# Side-chain swaps in a minibinder against a Motiliproteus dehydrogenase

Target, a Motiliproteus dehydrogenase or possibly one domain of it: MSQTPAIRTQLLQLFQQSVQALKATGSDEAVEIIEQRFEQVFDAIDQEQEYKHLAQDVLSSLITMHPNLTPMIPRQLLWQLGGSCLHFLSDEEIDQFSREEELH

Starting 64-residue minibinder: SEEEEEEEEARKYLEILFSFLYFMMERSVEKIKKAGGEDAEEIIERLRSKFEYIFNYLWKIFFN

The predicted pose of the binder on its target:
């Protein structure tokens, strides 16, 4: 609860940047999809409903559908939305992913 | 050096990003298992392959 205004601000900034980038590629369908997904999150926040699951889904879909936009996502937003869940992955698992990429 | 600091920051970002994506993948796998469809294992395998592609793509973005 105490972090919701900061999360909303970061989500709004990401939304605006993502729409701007997608409009530059000329894909109206991608822009419409992104607008609808973020609107669901903002509506949930504004109606004081559970929103973190929706926000997580929006970030995941943004990354999987438009992976080139991933650097726009603030580190703090990823941490806030996945905080306790990031604790679920061990440091060894994270290091393993990094080593496998170097070997390949 | 500046190159070492940039690589360290990229690695820290990727650690958080991959942890987030791995969590989202596993949550989706759990949802598919709970739905209990006949095609659950095939759907899960396709989902894991998609995320593996995304992990590799993101690695290249941050490290060339």
């Amino acid at each position: 609860m105490s972090q919701t205004p900061a999360i909303r601000t970061q989500l709004l900034q990401l939304f605006q940047q993502s729409v701007q980038a997608l409009k530059a590629t000329g894909s109206d369908e991608a822009v419409e999809i992104i607008e609808q997904r973020f609107e669901q999150v903002f509506d949930a926040i504004d109606q004081e409903q559970e929103y973190k699951h929706l926000a997580q889904d929006v970030l995941s879909s943004l990354i999987t559908m438009h992976p080139n936009l991933t650097p726009m996502i603030p580190r703090q937003l990823l941490w806030q939305l996945g905080g306790s869940c990031l604790h679920f992955l061990s440091d060894e698992e994270i290091d393993q992913f990094s080593r496998e990429e170097e070997l390949h | 050096s500046e190159e070492e600091e940039e690589e360290e920051e990229a690695r820290k970002y990727l650690e958080i990003l991959f942890s987030f994506l791995y969590f989202m993948m596993e949550r989706s796998v759990e949802k598919i298992k709970k739905a209990g469809g006949e095609d659950a294992e095939e759907i899960i395998e396709r989902l894991r392959s998609k995320f593996e592609y995304i992990f590799n793509y993101l690695w290249k973005i941050f490290f060339n």

The site is mostly helical. Target Leu59, Ile63, Leu78 and Leu86 offer hydrophobic surface, Gln56 and Asp57 form a polar edge, and a loop carries Ile73. The binder lays helix 1 across this surface, while helix 2 reaches target Thr64, Pro67 and Pro71.

All structures and outcomes here are computed, and none is measured experimentally. Each mutant is compared with the parent sequence, the best design up to that point. Swaps always refer to binder residues.

## 1. Y13I, M24Q, W59N

Binder Tyr13 hydrogen-bonds to the backbone of target Thr70 and Ile73 and rests against Arg75 and Leu78. Binder Met24 contacts target Gln56, Asp57 and Ser60, and binder Trp59 meets target Ser98 and Glu101.

The mutant ranks far worse, with no reliable binding pose. Isoleucine cannot make the tyrosine's side-chain hydrogen bonds, a plausible cause, though the other swaps may contribute.

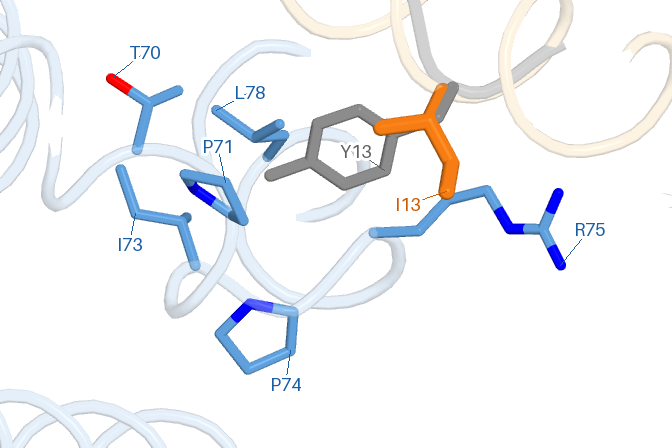
Y13I near target Thr70, Ile73, Arg75 and Leu78, with the old side chain gray, the new one orange and target residues blue. Throughout, dashed lines are the polar contacts of just the one model drawn; the description keeps to bonds found in a majority of the models.

## 2. R27E

Binder Arg27, in helix 1, forms a hydrogen bond with target Gln56 and a salt bridge with Asp57.

This single swap is predicted to weaken binding sharply, and no dependable pose emerges. Reversing the charge probably replaces attraction to target Asp57 with repulsion.

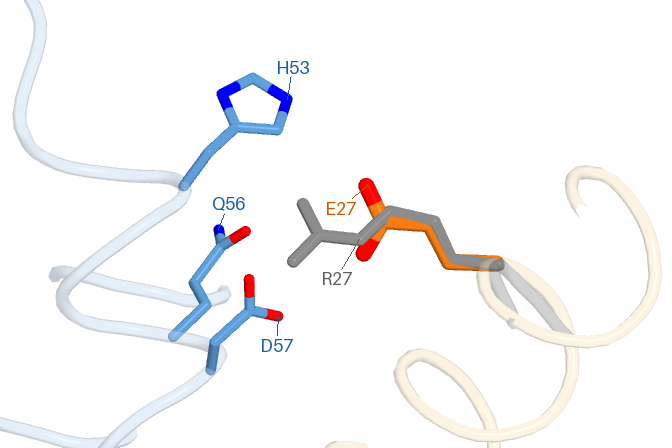
R27E beside target His53, Gln56 and Asp57.

## 3. F18L, I61V

Binder Phe18 only grazes target Leu89 and Phe97, and binder Ile61 sits just within reach of target Pro67, Asn68 and Pro71.

The pair is computed to be highly unfavorable, leaving the binder's placement uncertain. Such marginal contacts do not explain the result.

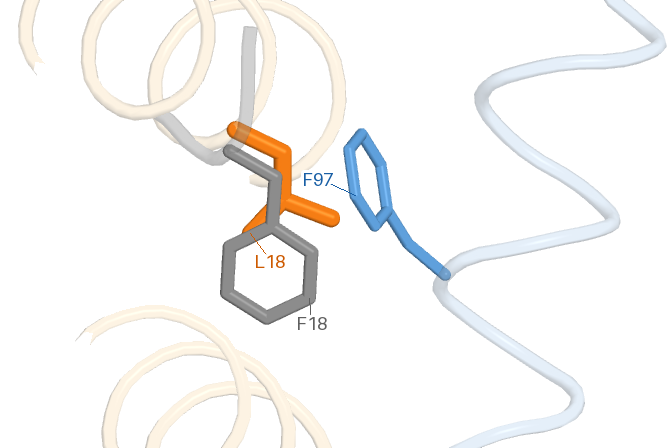
F18L with target Phe97.

## 4. L21Y, R27Y

Binder Leu21 lies against target Ile63, while binder Arg27 engages target Gln56 and Asp57.

The modelled interface deteriorates severely, and no convincing complex forms. Tyrosine cannot keep the salt bridge at position 27 and may be too bulky at 21, but the two effects cannot be separated.

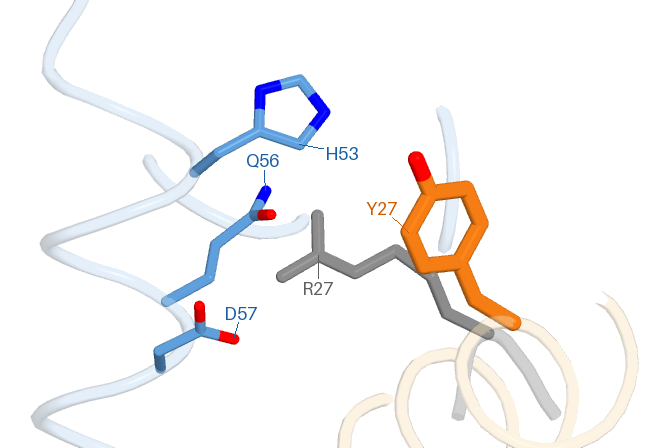
R27Y alongside target His53, Gln56 and Asp57.

## 5. E15D

Binder Glu15, in helix 1, leans on target Ile94.

The ranking is essentially unchanged, and the parent sequence stays. The shorter Asp15 finds no lasting partner, suggesting that the original contact contributes little.

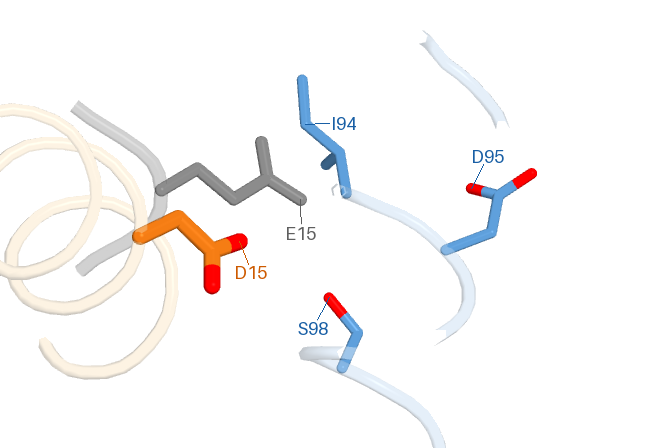
E15D near target Ile94, Asp95 and Ser98.

## 6. I61L

Binder Ile61, in helix 2, skims target Pro67, Asn68 and Pro71.

This mutant ranks better and becomes the parent sequence. Leu61 settles onto target Pro71, while binder Phe23 picks up target Phe88 and binder Tyr57 picks up target Asn68. Leucine branches farther from the backbone than isoleucine or valine, which may help it reach the proline ring.

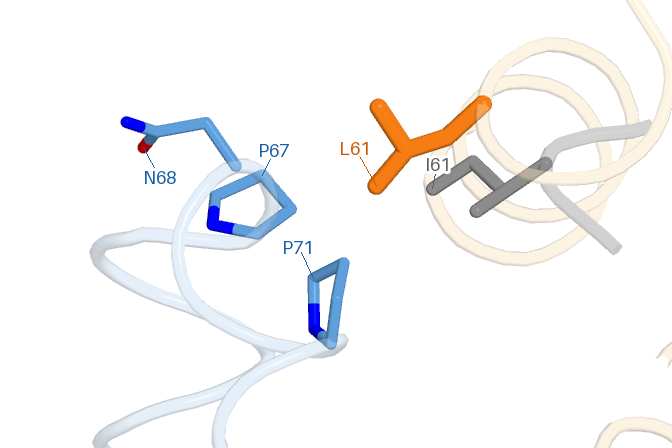
I61L with target Pro67, Asn68 and Pro71.

## 7. Y13M, F23V

Binder Tyr13 holds the backbone of target Thr70 and Ile73, and binder Phe23 covers target Cys85 and Phe88.

Predicted binding weakens drastically, with no trustworthy pose. Methionine, like isoleucine in mutant 1, lacks the tyrosine hydroxyl. That shared loss casts suspicion on position 13, although neither mutant isolates it.

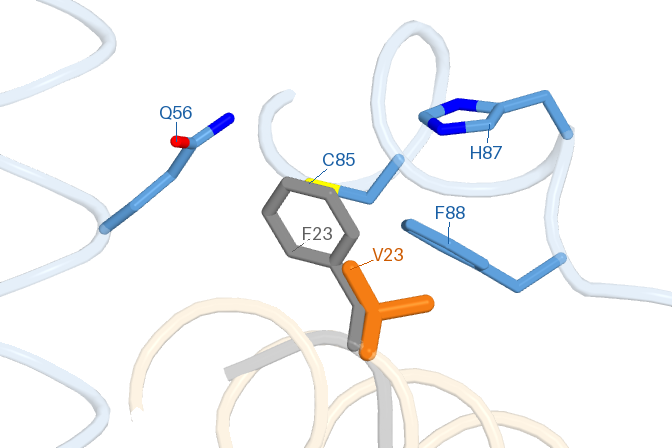
F23V near target Gln56, Cys85, His87 and Phe88.

## 8. E15Q, R27E, I54N

In the current parent sequence, Glu15 just brushes target Phe97, and Arg27 bonds with target His53, Gln56 and Asp57. Binder Ile54 rests on target Thr64 and Pro67.

The combination ranks far worse and cannot be placed reliably. R27E was enough for this on its own in mutant 2, so little is learned about the other swaps.

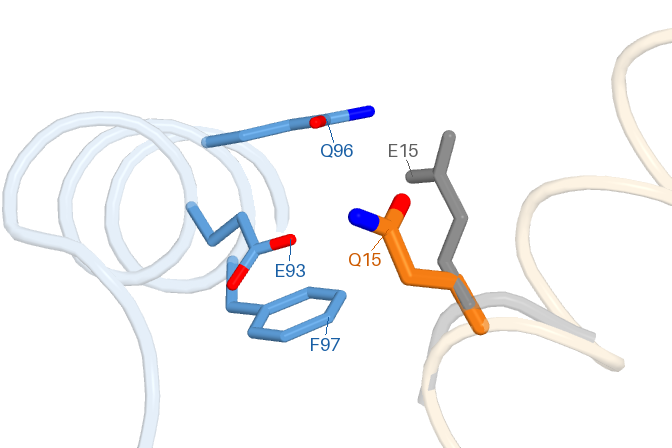
E15Q beside target Glu93, Gln96 and Phe97.

## 9. E15I, F51Y

Binder Glu15 makes only glancing contact with target Phe97, and binder Phe51, in helix 2, sits against target Thr64.

The modelled interface improves, and both swaps enter the parent sequence. Ile15 packs against target Phe97, and Tyr51 keeps target Thr64. Binder Lys12 gains contact with target Phe97 and a salt bridge to Glu100, while binder Tyr13 adds packing with target Ile73. Removing a negative charge near an aromatic ring and acidic neighbors may help, as may the new hydroxyl, but neither swap is tested alone.

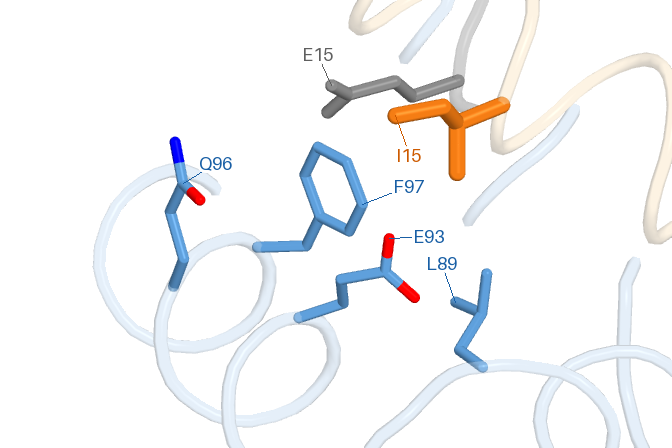
E15I among target Leu89, Glu93, Gln96 and Phe97.

## 10. I15A, I16V, E26K

Binder Ile15 contacts target Phe97, and binder Ile16 nestles among target Arg75, Leu78, Trp79 and Phe97. Binder Glu26 has no consistent partner.

Together the swaps are computed to be unfavorable. Ala15 meets target Ile94 instead, Val16 loses target Phe97, and Lys26 remains unengaged. Binder Lys12 loses both its partners, and binder Phe20 leaves target Cys85. Thinner packing around target Phe97 may be responsible, though the charge reversal could also matter.

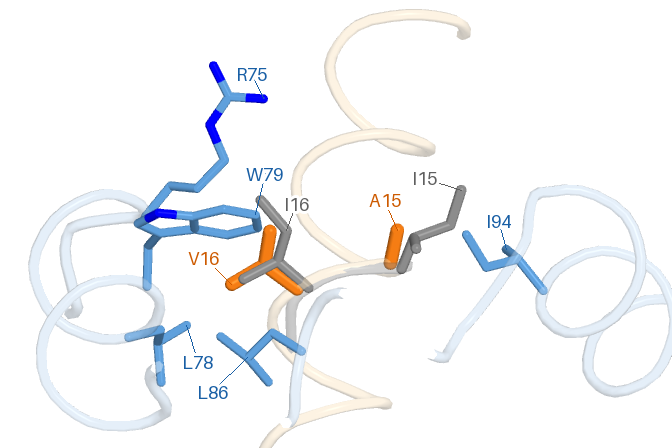
I16V and I15A near target Arg75, Leu78, Trp79, Leu86 and Ile94.

## 11. I15M, I16K

Both binder isoleucines touch target Phe97, with Ile16 also reaching target Arg75, Leu78 and Trp79.

This mutant ranks far below the parent sequence and has no well-defined pose. Lys16 is the likelier cause, since it would bring a positive charge into a largely hydrophobic patch beside target Arg75.

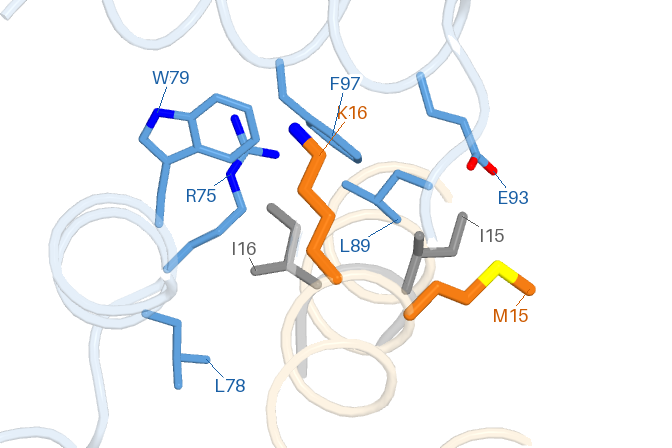
I16K and I15M with target Arg75, Leu78, Trp79 and Phe97.

## 12. R27Y, Y57Q

Binder Arg27 ties down target His53, Gln56 and Asp57, and binder Tyr57 lies over target Pro67 and Asn68.

A large loss of binding strength is predicted. Tyr27 holds no steady contact, Gln57 hardly reaches target Pro67, and binder Phe20 trades target Cys85 for Gly82. Losing the arginine's polar network fits the earlier results at position 27, and removing the ring at 57 may add to the cost.

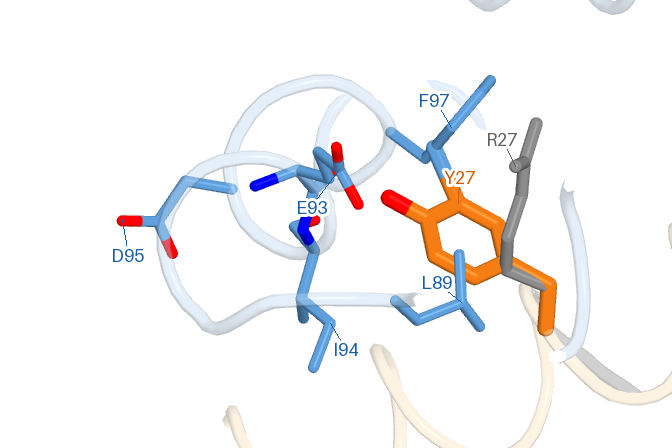
R27Y with target Leu89, Glu93, Ile94, Asp95 and Phe97.

## 13. M24V

Binder Met24, in helix 1, spans target Gln56 and Ser60.

The computed effect is about neutral, so the swap is not kept. Val24 retains only target Ser60, which binder Leu21 now also touches. Binder Phe20 shifts from target Ser60, Ile63 and Cys85 toward Leu81 and Gly82, so gains and losses may cancel.

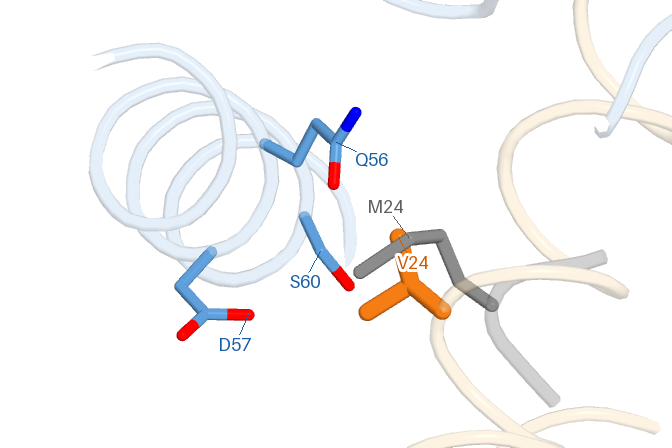
M24V beside target Gln56, Asp57 and Ser60.

## 14. I15A

Binder Ile15 rests on target Phe97.

The mutant ranks about level with the parent sequence, which keeps Ile15. Ala15 merely grazes target Leu89, so bulk here appears dispensable. This points to I16V, E26K or a combined effect in mutant 10, and argues against crediting mutant 9 to isoleucine packing alone.

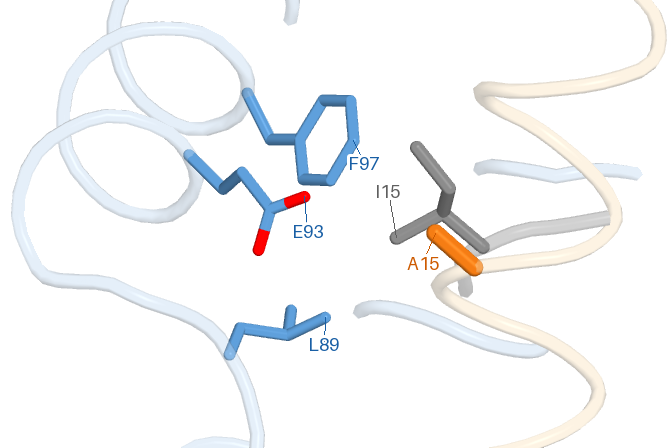
I15A near target Leu89, Glu93 and Phe97.

## 15. S19N, Y22P, Y57F

Binder Ser19 lightly touches target Cys85, Phe88 and Leu89. Binder Tyr22 meets target Phe88, and binder Tyr57 contacts target Pro67 and Asn68.

The modelled interface deteriorates badly, leaving no credible pose. Proline lacks the backbone NH needed for helical hydrogen bonding and probably distorts helix 1, though the other swaps are not cleared.

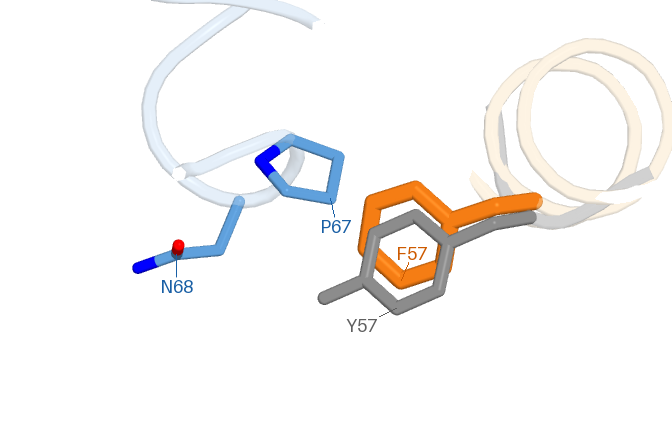
Y57F with target Pro67 and Asn68.

## 16. R11L, F23G, M24V

Binder Arg11 has no stable target contact. Binder Phe23 now lies on target Ser84 and Cys85, and binder Met24 on target Gln56 and Ser60.

The trio is predicted to strengthen binding and is carried forward. Leu11 stays unengaged, Gly23 scarcely touches target Cys85 and Phe88, and Val24 keeps both partners. Binder Ser19 gains a hydrogen bond to the backbone of target Cys85, and binder Phe20 shifts as in mutant 13. Removing the ring at 23 may let helix 1 sit closer. Since M24V alone was neutral, the gain probably involves F23G, R11L or the combination.

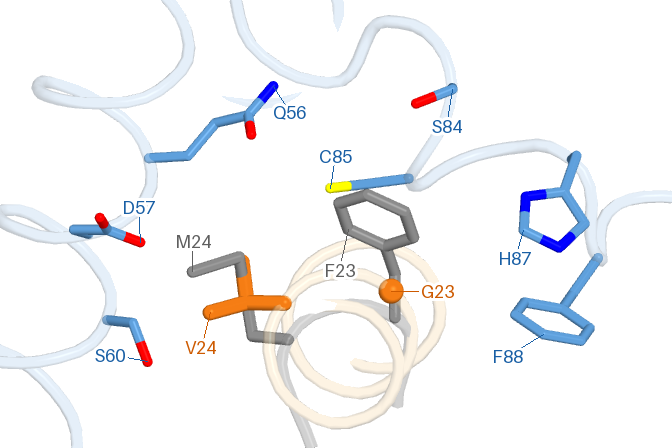
M24V and F23G near target Gln56, Ser60, Ser84, Cys85 and Phe88.

## What this target wants

The best design is mutant 16, which carries R11L, E15I, F23G, M24V, F51Y and I61L. It ranks far better than the start, and its interface is predicted with confidence.

Final sequence: SEEEEEEEEALKYLIILFSFLYGVMERSVEKIKKAGGEDAEEIIERLRSKYEYIFNYLWKLFFN

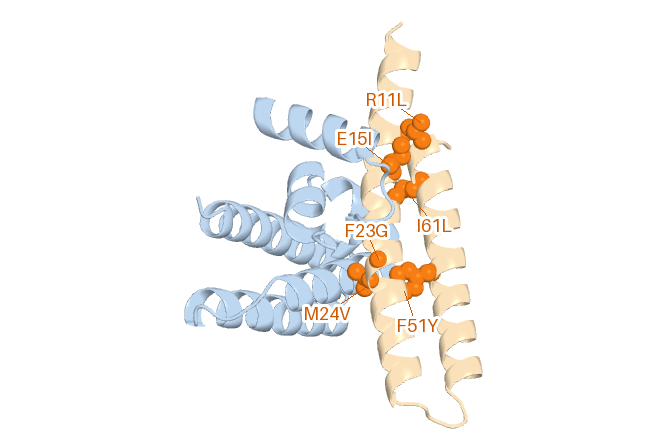
The final complex, with the target pale blue, the binder pale orange and side chains that differ from the start as orange spheres.

The predictions favor polar anchors around a hydrophobic center. Binder Arg27 has the clearest support, pairing with target Asp57 and hydrogen-bonding to His53 and Gln56. Binder Tyr13, bonded to the backbone of target Thr70 and Ile73, also looks important, though it is only changed in combination. Between them, binder Ile16, Leu17 and Phe20 surround target Leu78, and binder Leu21 covers target Ile63.

On helix 2, the models favor Leu61 against target Pro71, supported by nonpolar packing from binder Ile54, Tyr57, Leu58 and Phe62. Further polar links join binder Lys12 to target Glu100, binder Ser19 to target Cys85, and binder Tyr51 to target Ser60. Binder positions 15, 23 and 24 can accept small side chains.

The predictions argue most directly against an acid at binder position 27. Combined swaps also caution against tyrosine there, losing Tyr13, putting a charge at 16 and placing proline within helix 1.